A leucine lies exposed on a helix of the head decoration protein, with charged side chains close by and an asparagine two turns along. That helix is the heart of the site for a 66-residue minibinder.

Target sequence: MAEITRDINYTTENELVIGVDAKTSNVLPTTATAYKRGDVVVVDGATNVATHPETATGYHAIIAQDVSVEQATSHAASGIEIPVYVGGEFNAFECSVNGTKLDKAGRLLARAYATNAGLSLTLKLPAGIEDK

Starting binder: SDEDDEDMEELKELFKEMREWAEENGFDTEAFDEVEEDLDEWTYEEFKKFLKEFRKMAPDILKKKE

Predicted structure:
Amino acid sequence: MAEITRDINYTTENELVIGVDAKTSNVLPTTATAYKRGDVVVVDGATNVATHPETATGYHAIIAQDVSVEQATSHAASGIEIPVYVGGEFNAFECSVNGTKLDKAGRLLARAYATNAGLSLTLKLPAGIEDK
Amino acid sequence: SDEDDEDMEELKELFKEMREWAEENGFDTEAFDEVEEDLDEWTYEEFKKFLKEFRKMAPDILKKKE
Repeated sequence: MAEITRDINYTTENELVIGVDAKTSNVLPTTATAYKRGDVVVVDGATNVATHPETATGYHAIIAQDVSVEQATSHAASGIEIPVYVGGEFNAFECSVNGTKLDKAGRLLARAYATNAGLSLTLKLPAGIEDK
Repeated sequence: SDEDDEDMEELKELFKEMREWAEENGFDTEAFDEVEEDLDEWTYEEFKKFLKEFRKMAPDILKKKE
């Protein structure tokens, strides 16, 4: 089928989302803070502000697009939200904490947290890639 | 050295205790199953990190279930 030519054979930089049913939402960034696509973030239920956790636990969402320090500062001051994923299946190799990709233990912790906290997020390892 | 071997053995015992605790408290243990399947592929530092962080996150999850 012609529809598979680009999405399968290329080193596309955004293999973060697995499947077709990622659910999005919007959150407020924190001033003077950069966000990278794939960052797991903690979202304050009262303020809707996203912050970076110390480890890949306690998070509620995954950043959907890169946000520079300058963009985050402007958005925080203006009340303009940034997109995140709150549901779906995600490639654990593309997830990160504050721009740093997870290591083996971190990927497993992120997966265990999502399952046990009852998040609508599922982190997976793509077929054919071993967690070494 | 022999101390590294003993430290790893202590971590393996802690792992078993934490797995049992997780089962008793209704946690999904898939992560523990994956570690056990590839135990020889885990370094001391990776194993220590997993156990330390799991111990930190588990109480928070239990409090949210109240």

Every structure and outcome here is computed, so the binding effects are plausible forecasts rather than measurements. Each variant edits the binder and is compared with the working design, the best so far.

## Variant 1

What happens with Trp42His/Glu46Trp/Lys65Arg?

Result: The variant is far less likely to bind, by the model, and is dropped. The binder's loop residue Trp42 rests on the target's Lys104, Ala105 and Leu108, while Glu46, in helix 3, forms a salt bridge with that lysine. Lys65 only grazes the target's Asn116. No reliable pose remains, perhaps because a large ring and a charge pair go together.

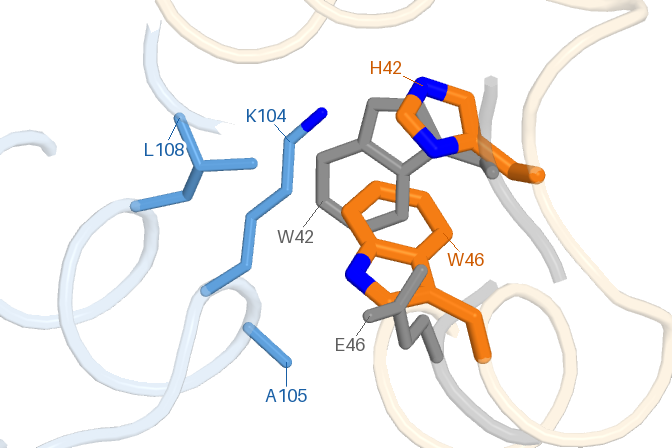
Trp42His and Glu46Trp beside the target's Lys104, Ala105 and Leu108, with old side chains gray, new ones orange and target residues blue. In every panel, a dashed line is a polar contact in that particular model; a bond that most other predictions lack is treated as absent in the text.

## Variant 2

How does Asp28Tyr/Lys65Asn fare?

Result: The model rates binding far less likely. Asp28, in a binder loop, lies against the target's Thr115 and makes a backbone hydrogen bond with its Asn116. Tyrosine may be too bulky here, but with no dependable pose, its effect cannot be separated from that of Lys65Asn.

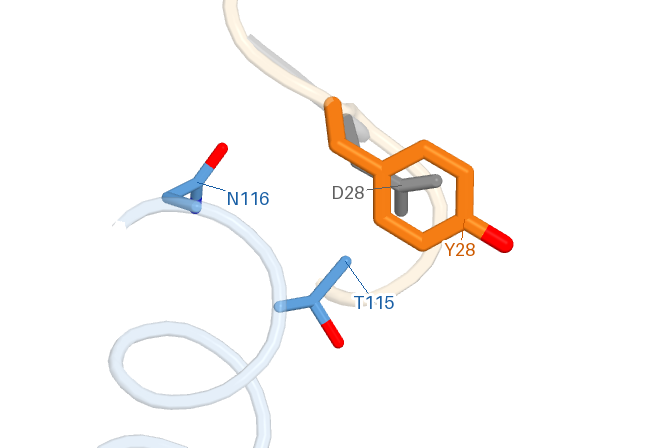
Asp28Tyr with the target's Thr115 and Asn116.

## Variant 3

What does Trp42Ser do alone?

Result: Predicted binding becomes less likely. Serine keeps none of tryptophan's contacts. The binder's Ala31 also leaves the target's Leu108, and Glu41 and Glu46 lose their bonds to the target's Lys104, which pairs with Asp38 instead. Glu46 ends up near a like charge, the target's Asp103. The ring seems to hold its neighbours in position.

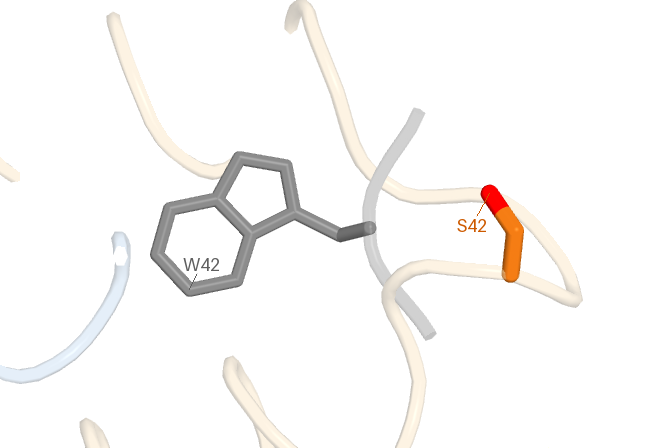
Trp42Ser, with the old binder laid onto the new pose and no target residue near enough to draw.

## Variant 4

What about Phe27Tyr?

Result: This variant is far less likely to bind, according to the model. The binder's loop residue Phe27 sits against the target's Asn116, and adding just a hydroxyl leaves no trustworthy pose. There may be no room for a longer, more polar ring.

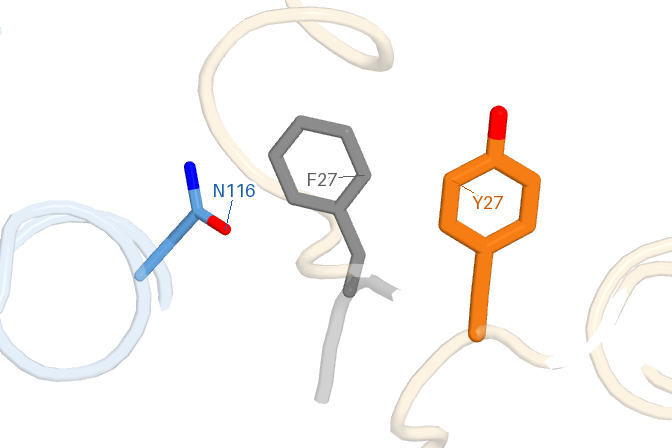
Phe27Tyr next to the target's Asn116.

## Variant 5

Where does Phe27Lys/Ile61Tyr lead?

Result: The modelled likelihood of binding falls sharply. Both original residues touch the target's Asn116, and Ile61, in helix 3, also meets its Tyr113. The model cannot place the variant with confidence. The new charge, the added bulk or both could be responsible.

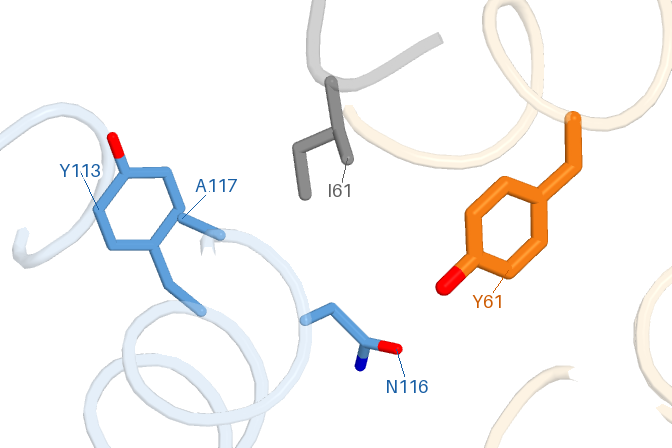
Ile61Tyr near the target's Tyr113, Asn116 and Ala117, with the variant laid onto the earlier design's pose.

## Variant 6

How does the model judge Lys49Asp/Phe54Met?

Result: It finds binding far less likely, and settles on no clear pose. In the binder's helix 3, Lys49 pairs with the target's Asp103 and leans on its Ala105, while Phe54 just brushes its Leu109. Aspartate would turn attraction into repulsion, though losing the phenylalanine could also disturb the fold.

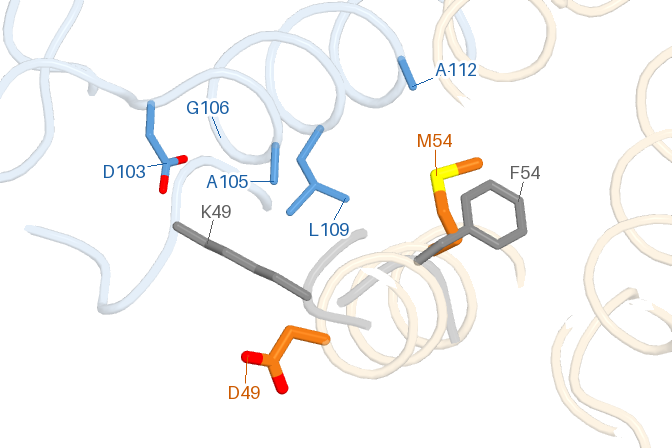
Lys49Asp and Phe54Met with the target's Asp103, Ala105, Gly106, Leu109 and Ala112.

## Variant 7

And Trp42Glu?

Result: The variant is less likely to bind, by the model. Glutamate might seem a match for the target's Lys104, but it makes no lasting contact. As with serine, the binder's Ala31, Glu41 and Glu46 lose their partners. Both results suggest this position needs a broad nonpolar surface.

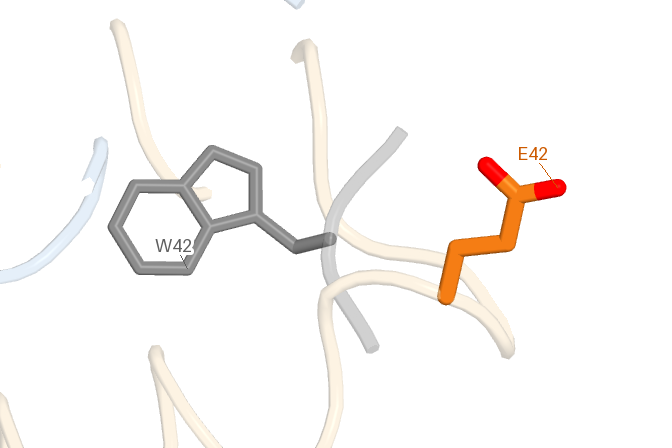
Trp42Glu, with the old binder laid onto the new pose and no target residue within drawing range.

## Variant 8

What follows from Phe27Met?

Result: Binding is more likely, by the model, and this becomes the working design. Methionine touches the target's Asn116 just as phenylalanine does, so the contacts do not explain the gain. A slimmer nonpolar side chain may fit more comfortably.

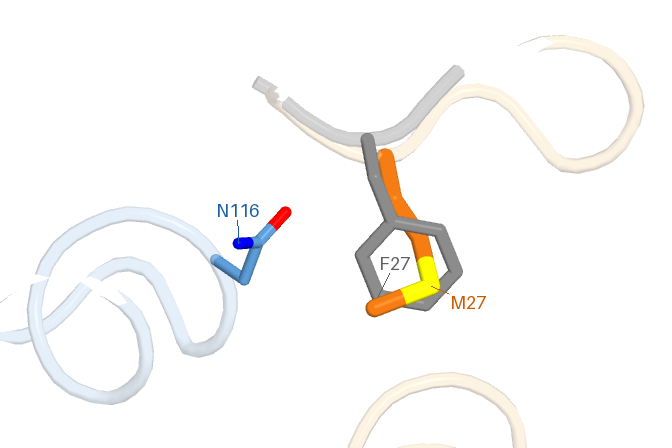
Phe27Met beside the target's Asn116.

## Variant 9

What does Asp28Asn/Val35Ile/Arg55Lys bring?

Result: The model considers binding more likely, and all three edits are kept. Asn28 preserves aspartate's contacts with the target's Thr115 and Asn116, without the charge. In helix 2, Val35 hardly reaches the target's Leu108, whereas the larger Ile35 settles against it as Glu34 loses touch with it. The binder's position 55 has no stable target contact either way. Better cover of the leucine is a reasonable explanation, but no edit is tested alone.

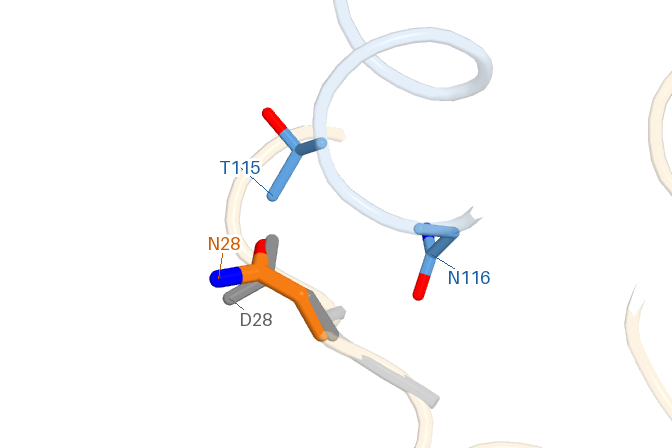
Asp28Asn with the target's Thr115 and Asn116.

## Variant 10

How does Glu34Thr/Phe50Tyr turn out?

Result: Binding is predicted to be far less likely. Threonine, in helix 2, trades a salt bridge with the target's Arg111 for a hydrogen bond and touches its Leu108. Tyr50, in helix 3, still meets the target's Leu108 and Leu109, but brings a hydroxyl to a greasy patch. The pose shifts: the binder's Met57 gains the target's Leu109, while Ala31 and Lys49 lose their contacts. Either edit could be the cause.

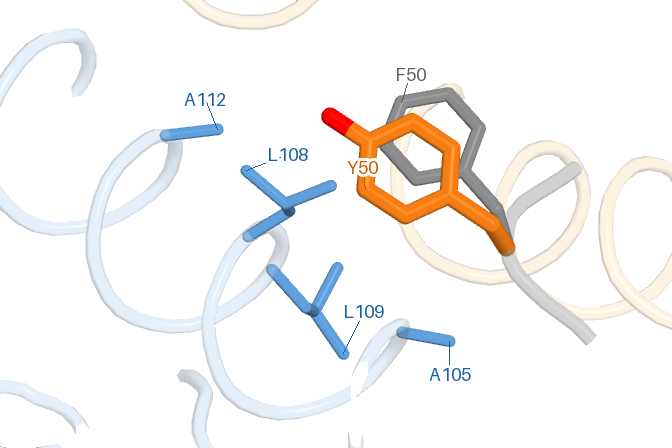
Phe50Tyr among the target's Ala105, Leu108, Leu109 and Ala112.

## Variant 11

What comes of Glu46Ile/Phe50Ser/Ile61Val?

Result: By the model, this variant is far less likely to bind, and its pose is uncertain. The edits remove an acid that pairs with the target's Lys104, take the ring off its two leucines and shorten the side chain by its Tyr113. Together they probably strip too much from helix 3.

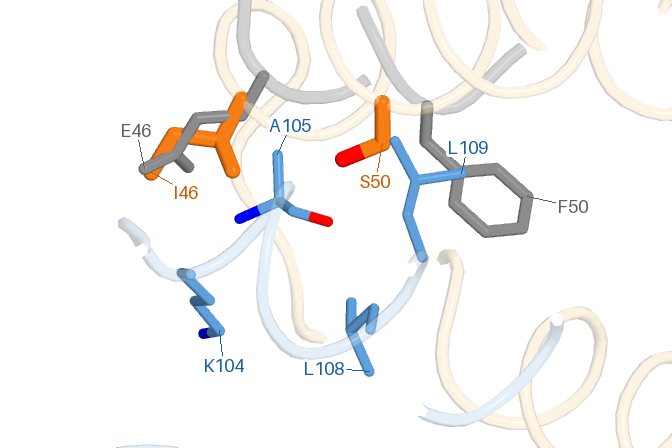
Phe50Ser and Glu46Ile with the target's Lys104, Ala105, Leu108 and Leu109.

## Variant 12

What is the effect of Met27Leu?

Result: The predicted chance of binding rises, and leucine joins the working design. The contact with the target's Asn116 is unchanged and offers no explanation. Leucine is compact and less floppy than methionine, which may steady the loop.

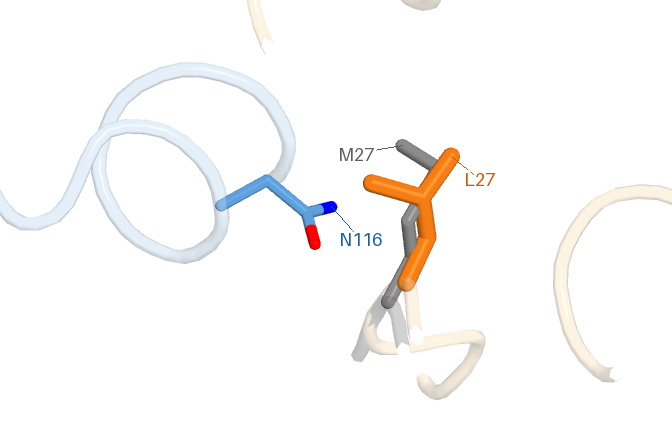
Met27Leu next to the target's Asn116.

## Variant 13

What does the model make of Asp2Asn/Lys49Tyr?

Result: Binding is about as likely as before, so the working design stands. The binder's position 2 makes no regular target contact. Tyr49 gives up the salt bridge to the target's Asp103 but spreads over its Thr55, Ala105 and Leu109, while Glu46 stops packing against its Lys104. The gains and losses appear to cancel.

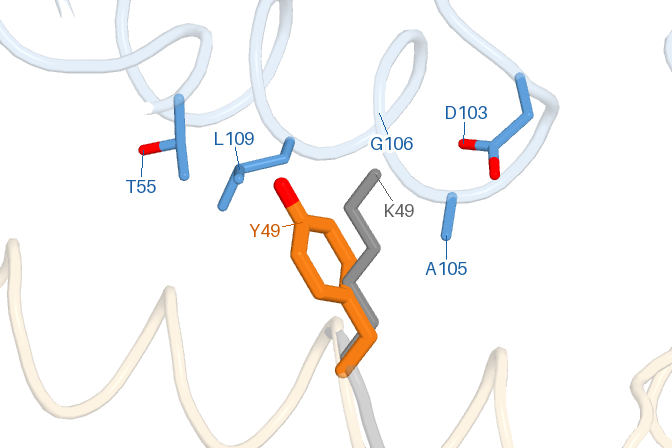
Lys49Tyr with the target's Thr55, Asp103, Ala105, Gly106 and Leu109.

## Variant 14

And Leu14Lys/Lys49Tyr?

Result: The model sees little change in the likelihood of binding, and neither edit is kept. Position 14, in helix 1, stays off the interface. Tyr49 reaches the target's Thr55 and Leu109, Glu46 again loses its packing, and the binder's Asp38 gains a salt bridge to the target's Lys132. Tyrosine looks like a fair substitute for Lys49.

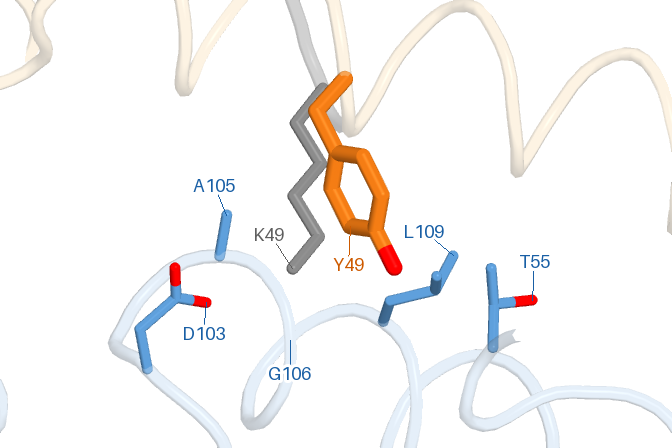
Lys49Tyr near the target's Thr55, Asp103, Ala105, Gly106 and Leu109.

## Variant 15

What happens with Lys65Arg/Glu66Gln?

Result: This variant is more likely to bind, by the model, and both edits carry forward. Where lysine only skims the target's Asn116, Arg65 hydrogen-bonds to its backbone from the end of helix 3. Position 66 makes no consistent contact before or after. The new bond may help, as may removing the terminal glutamate's charge. Lys65Arg also appears in variant 1, where the accompanying edits probably account for the drop.

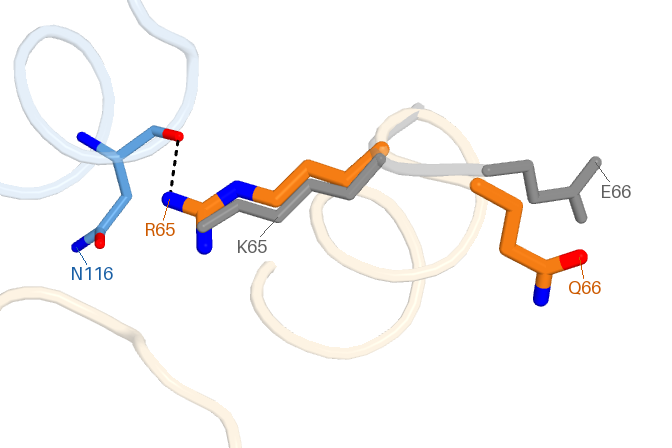
Lys65Arg and Glu66Gln with the target's Asn116.

## Variant 16

How does Glu53Asp/Phe54Leu/Arg65Tyr fare?

Result: Modelled binding is far less likely, with no convincing pose. The binder's Glu53 hydrogen-bonds to the target's Thr55 and lies against its Leu109, and the shorter aspartate may not reach. Phe54 touches the target only lightly but may brace helix 3, and tyrosine removes the arginine that bonds to the target's Asn116. The effects cannot be separated.

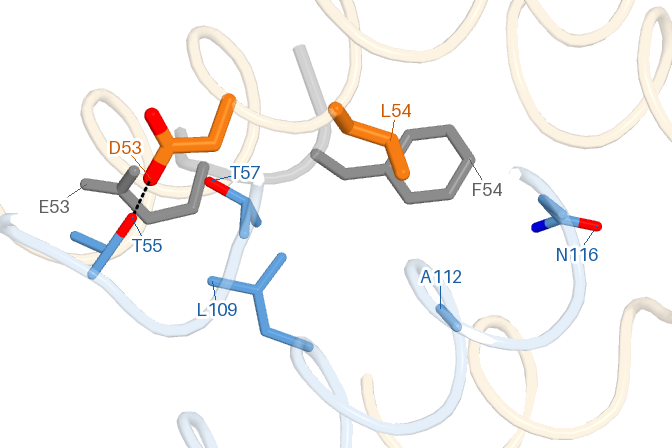
Glu53Asp and Phe54Leu with the target's Thr55, Thr57, Leu109, Ala112 and Asn116.

## What this target wants

The best design is variant 15, carrying Phe27Leu/Asp28Asn/Val35Ile/Arg55Lys/Lys65Arg/Glu66Gln relative to the start. By the model, it is far more likely to bind than the starting binder, and its interface is confidently predicted.

Final binder: SDEDDEDMEELKELFKEMREWAEENGLNTEAFDEIEEDLDEWTYEEFKKFLKEFKKMAPDILKKRQ

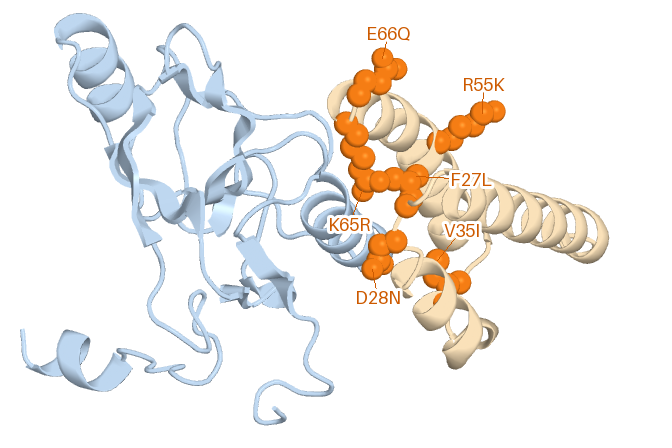
The final complex, with the target pale blue, the binder pale orange and side chains that differ from the start as orange spheres.

The predictions favor nonpolar cover for the target's Leu108 and Leu109, supplied by the binder's Ala31, Ile35, Trp42 and Phe50. Met57 and Ile61 extend that cover to the target's Tyr113. Around the target's Asn116, they favor a compact nonpolar residue at binder position 27, ideally leucine, a small polar one at 28 and arginine at 65.

At the rim, the favored design pairs the binder's Glu34, Glu46 and Lys49 with the target's Arg111, Lys104 and Asp103, and Glu53 with its Thr55. Tyrosine appears tolerable at binder position 49.

The clearest things to avoid, by the model, are serine or glutamate in place of Trp42, and tyrosine at 27. Tyrosine at 28, 50 or 61, aspartate at 49 or 53, serine at 50 and replacements for Phe54 also deserve caution, though each is seen only alongside other edits.